Side-chain swaps in a minibinder against a PilZ domain-containing protein

Our target is a bacterial PilZ domain-containing protein, with this sequence: MDKKRIAKRITAGYKAEITYEGITYHGVVENLSETGASITLVIQEKERDFIPGKALKLKFEIQPGETLDLNCTIKWSTKLPPHGLINGIGVVIIDPPWKESSNFL

We start from this minibinder: SKEEIERELEKEIANVEKEMKKLEDQIRSIRKRIEKYPKGSRAARVLAEELEELVEEFTDLLIIYIFLKRMLRRLENQ

A model of the two together, with the target as the first chain:
Amino acid sequence: MDKKRIAKRITAGYKAEITYEGITYHGVVENLSETGASITLVIQEKERDFIPGKALKLKFEIQPGETLDLNCTIKWSTKLPPHGLINGIGVVIIDPPWKESSNFL
Amino acid sequence: SKEEIERELEKEIANVEKEMKKLEDQIRSIRKRIEKYPKGSRAARVLAEELEELVEEFTDLLIIYIFLKRMLRRLENQ
């Protein structure tokens, strides 16, 4: 396992699937740290409120063949232009896999 | 020069914003068309597939947009 790949990808955008209250959205992980992430989420149909404190599942391929599936808690959410199509969301990552392995940053 | 690079980035960002706006308009239009049909109908399912393709294309542009904005921000802070 290459520990530096996980830590060194904090600035790259990753295409992601975000699951919130039973609905899966397309999005992008903009920033990733040891304990949190910021996400830009694309809303396809109905406008939805992303409430701080609620759970969110974040799934993305951090490198080819290596998928992370993270349980998160919403810290903040903001609506972004264009109208109702994208939201910015900040999350805390619950029990990140790199914290339980030798993958210190 | 730094100013020339910044101008090129701003131009590329504007182009991506323009393309994202076109996709946004298409997405809004197809959402309205879907509402005209019964849920689960063949017409609604065909339109939903088209909508998914537009959303994927928009997401690809969003990644490019995020990279370009980040590049410009870093250059401006030098």

All the structures and outcomes that follow are computer predictions, and none has been tested by experiment.

1. The first variant pairs R31N, in the binder's first helix, with R70N, in its second, and scores level with the start. The shorter residue 31 keeps its hydrogen bond to the backbone of target Q44 but stops resting against Q44 and E45. Residue 70 gives up hydrogen bonds to target E30 and N31. Neither arginine seems essential, but without a gain the starting design remains our parent sequence, the best so far.

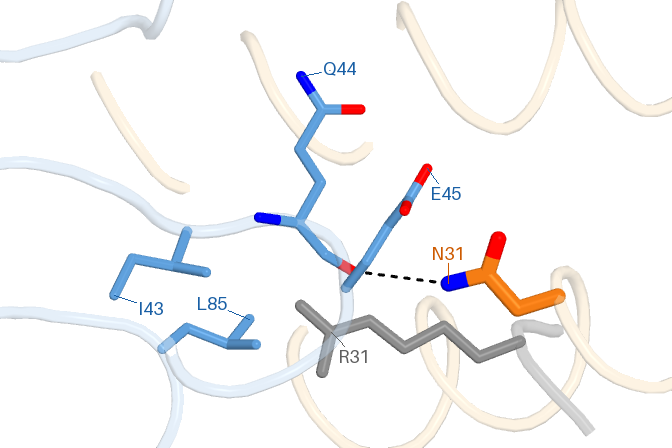
R31N, with the old side chain in gray, the new one in orange, and target I43, Q44, E45 and L85 in blue. Here and below, any dashes link polar atoms that lie close in one sampled model; the discussion ignores those that don't recur across predictions.

2. L62I, in the second helix, scores below the parent sequence. Leucine sits against V28 and T40 on the target's strands, whereas isoleucine leaves the binding pose uncertain. Both are hydrophobic and equal in size, so shape probably matters here.

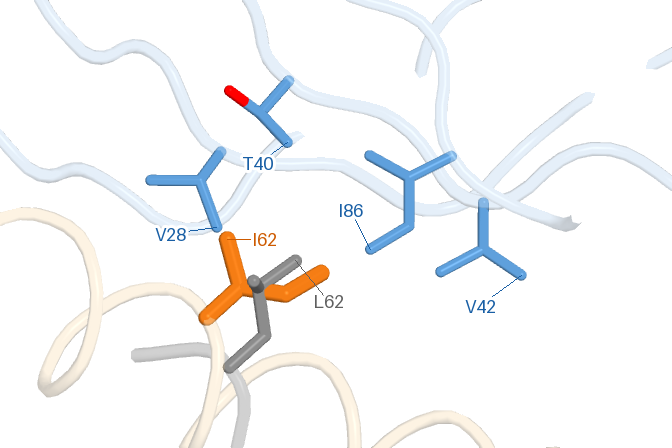
L62I beside target V28, T40, V42 and I86.

3. At the same position, L62F also scores below the parent sequence. No reliable arrangement replaces leucine's fit against target V28 and T40. The ring may be too bulky for this spot, and we keep leucine.

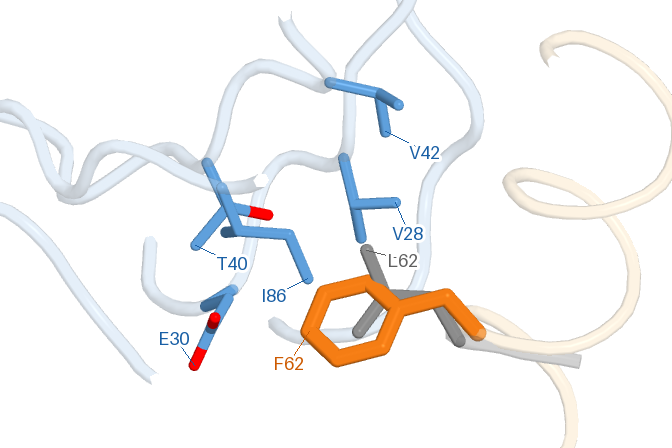
L62F with target V28, E30, T40, V42 and I86.

4. With R70E, the variant scores about the same as the parent sequence, which stays. Arginine touches target T11 and hydrogen-bonds to target N31 and the E30 backbone, while glutamate finds no lasting partner. Again, those bonds appear to add little.

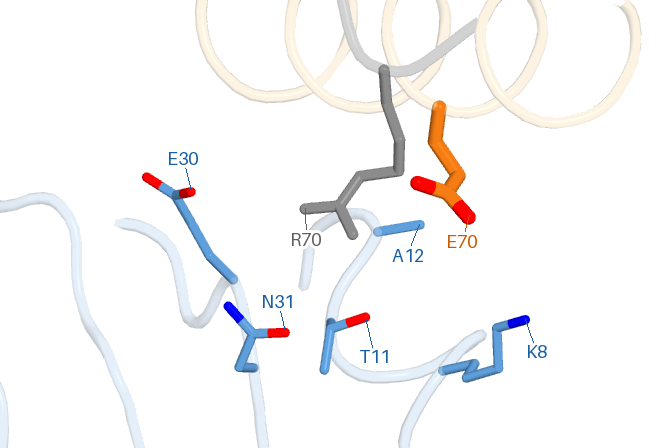
R70E near target T11, A12, E30 and N31.

5. Next comes I66H in the second helix, scoring below the parent sequence. Isoleucine lies against target V28 and E30, and with histidine the placement becomes doubtful. A polar ring is probably a poor substitute for a hydrocarbon side chain beside that valine.

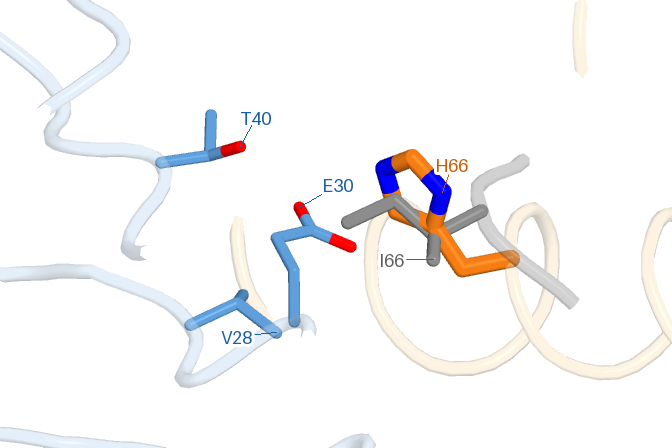
I66H beside target V28, E30 and T40.

6. In the first helix, E24W scores below the parent sequence. Although charged, glutamate has a hydrocarbon stem, and it leans on L85 in a target loop. Tryptophan offers more hydrophobic surface yet yields no dependable pose, perhaps because the loop cannot accommodate its rings.

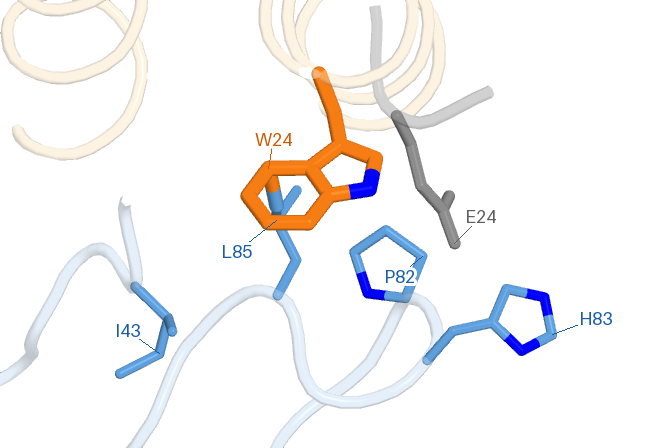
E24W near target I43, P82, H83 and L85.

7. R31N returns alongside F58Y in the second helix, and the pair scores above the parent sequence. Asparagine keeps the bond to the backbone of target Q44, and tyrosine covers target V42, L85 and I86, just as phenylalanine does. These contacts don't explain the gain, and neither swap is isolated. We carry both forward.

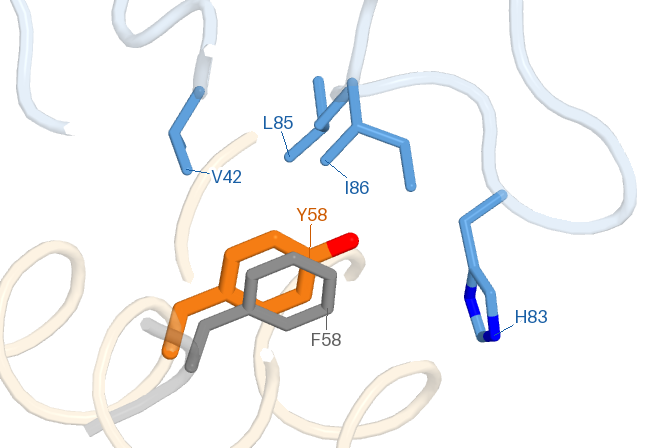
F58Y among target V42, H83, L85 and I86.

8. Combining R28K in the first helix with Y65V in the second scores on a par with the parent sequence. Residue 28 loses only a glancing touch on target G84 and L85, and residue 65 has no steady partner either way. Elsewhere, binder E17 and E24 gain hydrogen bonds to target H83 and the G84 backbone, to no evident benefit. Neither swap is kept.

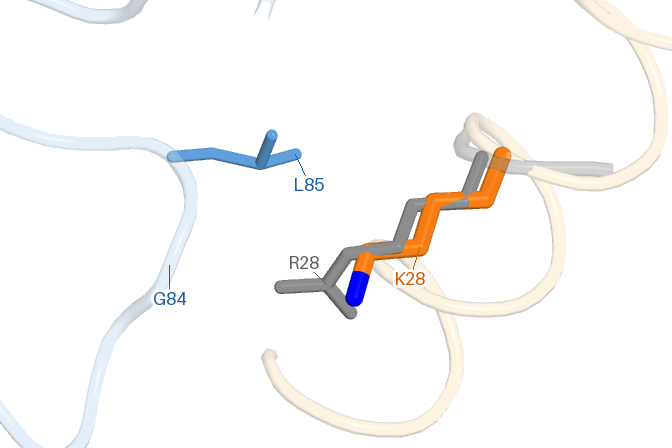
R28K near target G84 and L85.

9. I27K with E52Y, one in each helix, scores far below the parent sequence. Binder I27 normally rests on target L85, and E52 hydrogen-bonds to target H26, but this variant cannot be placed with confidence. A charge beside leucine, a disrupted bond to histidine, or both could be responsible.

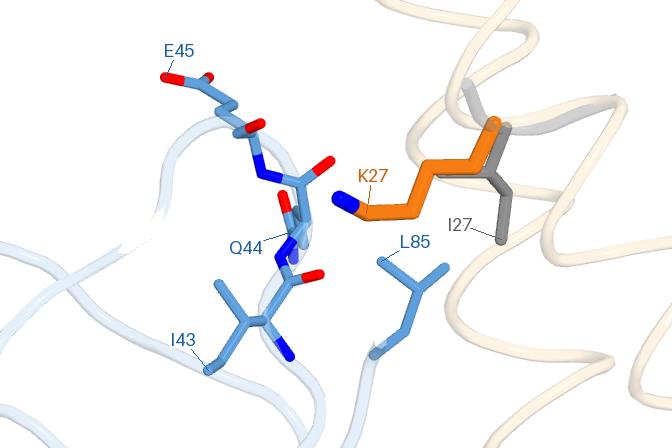
I27K, overlaid on the parent sequence's pose, with target I43, Q44, E45 and L85.

10. Together, E24H and Y58D score far below the parent sequence. Both original residues touch target L85, with the tyrosine also covering V42 and I86, and without them no clear pose emerges. A short, charged aspartate would plausibly suit that hydrophobic patch badly, though the histidine may contribute too.

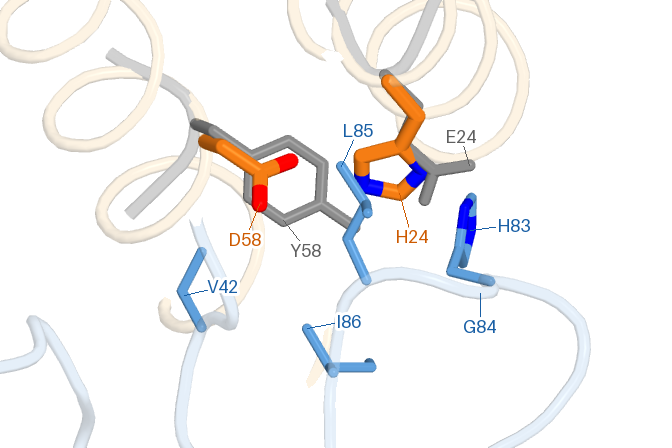
E24H and Y58D, overlaid on the parent sequence's pose, with target V42, H83, L85 and I86.

11. Two second-helix swaps, E56I and I63A, score above the parent sequence. Isoleucine settles against target H26, which glutamate only grazes, while alanine keeps target V28 and lets go of K15. Binder E24 and T59 now reach target P82 and G27, respectively, and some contacts with target H83 and I86 disappear. The helices may be seating differently, though we cannot credit either swap alone. Both join the parent sequence.

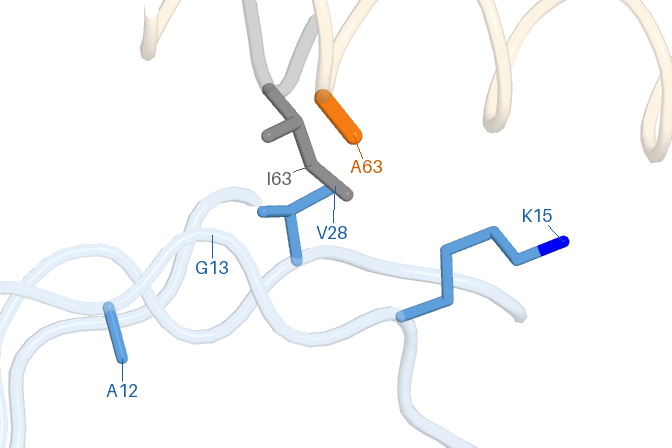
I63A beside target A12, G13, K15 and V28.

12. The variant carrying E24Y and E52M scores far below the parent sequence. Its pose is unresolved, whereas binder E24 otherwise nestles against target P82 and L85 and E52 bonds to target H26. Methionine is a poor hydrogen-bond partner, and a ring at 24 again accompanies a loss, so either swap could be the cause.

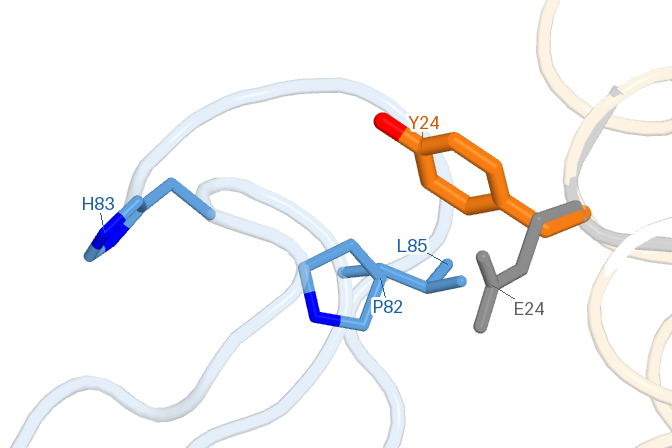
E24Y, overlaid on the parent sequence's pose, with target P82, H83 and L85.

13. I66V scores above the parent sequence. Valine is one carbon smaller, yet it retains target V28 and E30 and adds A12 and G13. A compact hydrophobic side chain probably lets the helix sit closer, which also fits the setback with histidine. Binder N31 loses its bond to the backbone of target Q44, but the swap goes forward.

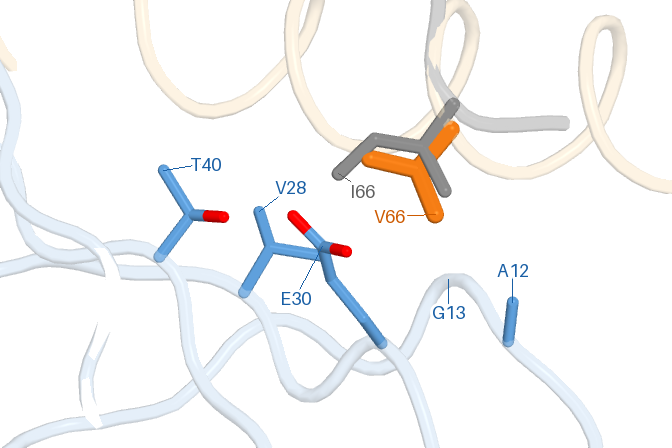
I66V among target A12, G13, V28, E30 and T40.

14. Pairing E52A with L62K gives a variant that scores far below the parent sequence. Alanine's side chain cannot hydrogen-bond to target H26, and lysine brings a charge to where leucine meets target V28 and T40. Either change could explain why the prediction offers no trustworthy pose.

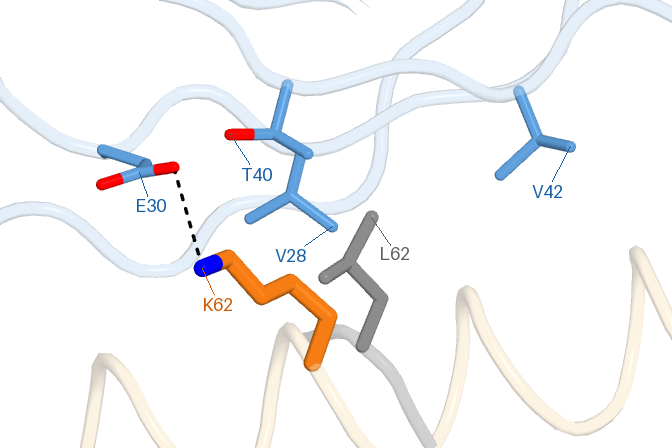
L62K beside target V28, E30, T40 and V42.

15. V55A and I56V, neighbours in the second helix, score far below the parent sequence. Binder V55 spans target H26, V42 and Q44, but alanine reaches only Q44, while residue 56 still touches H26. Binder Y58 trades target L85 for I86, and binder D60 and A63 lose their packing against target K15 and V28. Trimming both side chains seems to loosen a wider stretch of the interface.

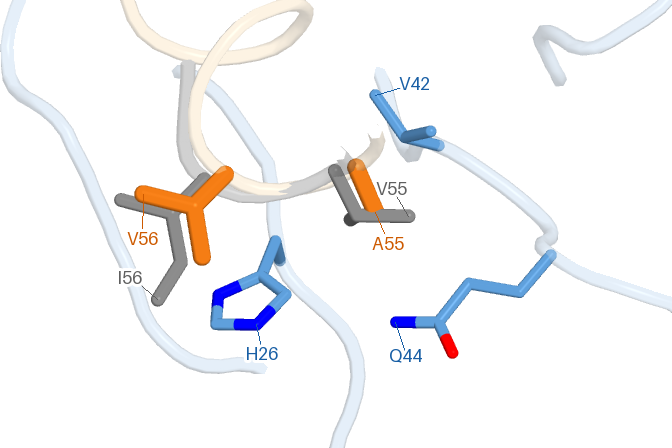
V55A and I56V with target H26, V42 and Q44.

16. Near the end of the second helix, R74E scores above the parent sequence. Arginine merely brushes target T11, whereas glutamate lies against target I10. Binder F67 also gains target A7 and I10, and binder I5 gains target K3. The target's N-terminal segment is rich in lysine and arginine, so reversing the charge may ease its approach, although E74 shows no salt bridge. We adopt this swap.

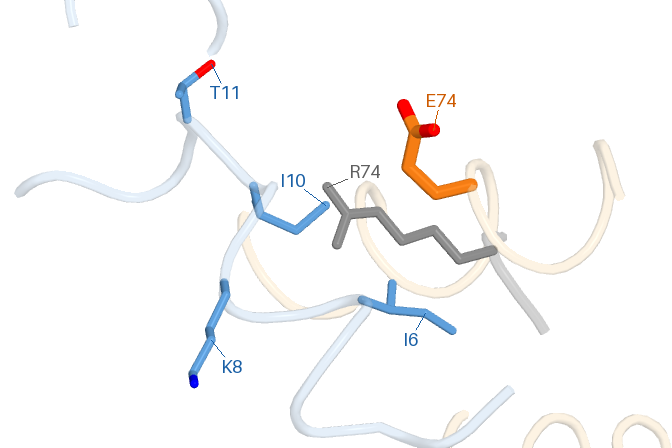
R74E near target I6, K8, I10 and T11.

17. Early in the first helix, L9N scores roughly even with the parent sequence. Leucine hardly reaches target K3, and asparagine makes no stable contact, suggesting a peripheral position. Binder E74 also loses target I10 at no apparent cost, so that contact alone is unlikely to explain the previous gain. Leucine stays.

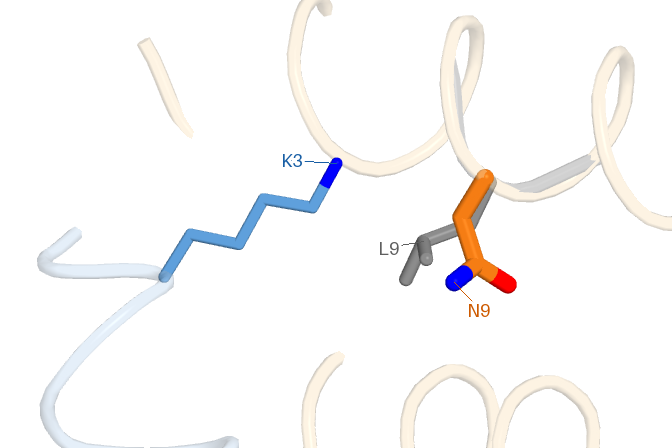
L9N near target K3.

18. On its own, Y58E scores far below the parent sequence. Tyrosine bridges target V42 and L85, but glutamate holds only V42, and the binder shifts. Binder R28 and N31 gain hydrogen bonds to the target backbone, while binder I5, E24 and E52 lose contacts with target K3, P82 and Q44. This patch probably needs a large, uncharged ring, consistent with the earlier aspartate variant.

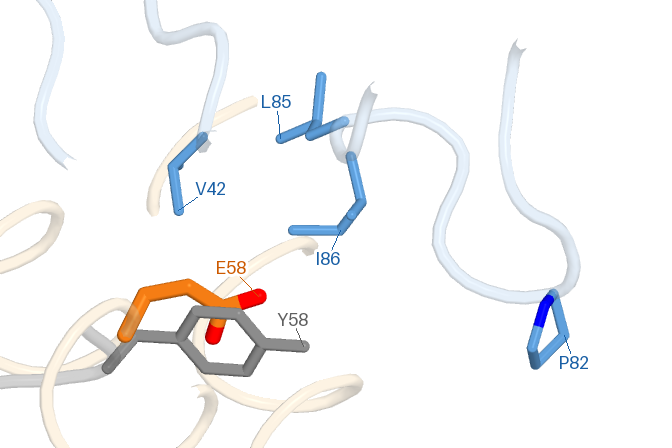
Y58E among target V42, P82, L85 and I86.

19. E12R in the first helix, with F67G in the second, scores below the parent sequence. Residue 12 loses its salt bridge to target K3, and residue 67 no longer covers target A7 and I10. Binder I5 and R70 shed contacts too. Charge repulsion, lost hydrophobic surface and glycine's tendency to destabilize helices could all contribute, and neither swap is kept.

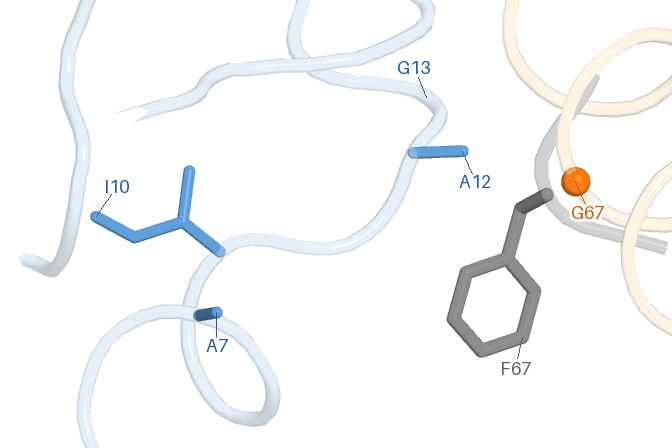
F67G beside target A7, I10, A12 and G13.

The best design overall is variant 16, which carries R31N, E56I, F58Y, I63A, I66V and R74E. It scores far above the start, and its interface is predicted with confidence.

Here is its sequence: SKEEIERELEKEIANVEKEMKKLEDQIRSINKRIEKYPKGSRAARVLAEELEELVIEYTDLLAIYVFLKRMLRELENQ

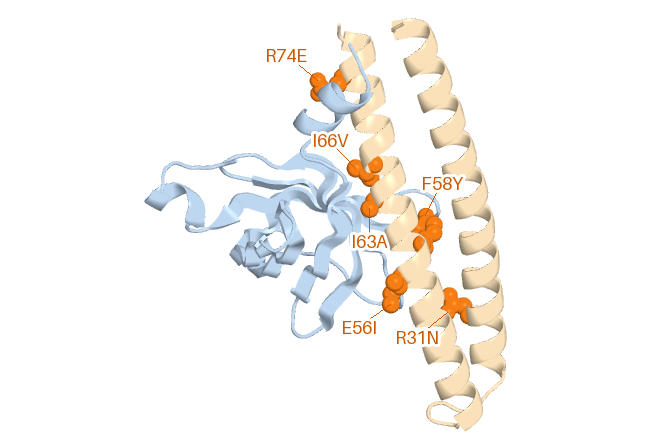
The whole final complex, with the target in pale blue, the binder in pale orange, and side chains that differ from the start as orange spheres.

So what does this target want from a binder? The predictions favor a helix that lays closely fitted hydrophobic side chains across the target's strands. That means an aromatic ring at binder position 58 for target V42 and L85, leucine at 62 for target V28 and T40, and a compact valine at 66 for target A12, G13 and V28. Binder V55 and I56 against target H26, and a small alanine at 63, are also favored, though that evidence comes from paired swaps.

Around this core, the favored design keeps binder E52 bonded to target H26 and Q44, and binder E24 and I27 against target L85. It meets the target's basic N-terminal segment with glutamates at 8, 12 and 74, while binder F67, M71 and L75 cover target I6, A7 and I10. Most of these outer positions are not tested individually.

The predictions argue against charge at binder position 58, and probably at 27 and 62. They also disfavor rings at 24, 62 and 66, isoleucine at 62, and shortening 55 and 56 together. Hydrogen bonds at the edges come and go with little effect, so predicted binding appears to depend most on the fit of the hydrophobic core.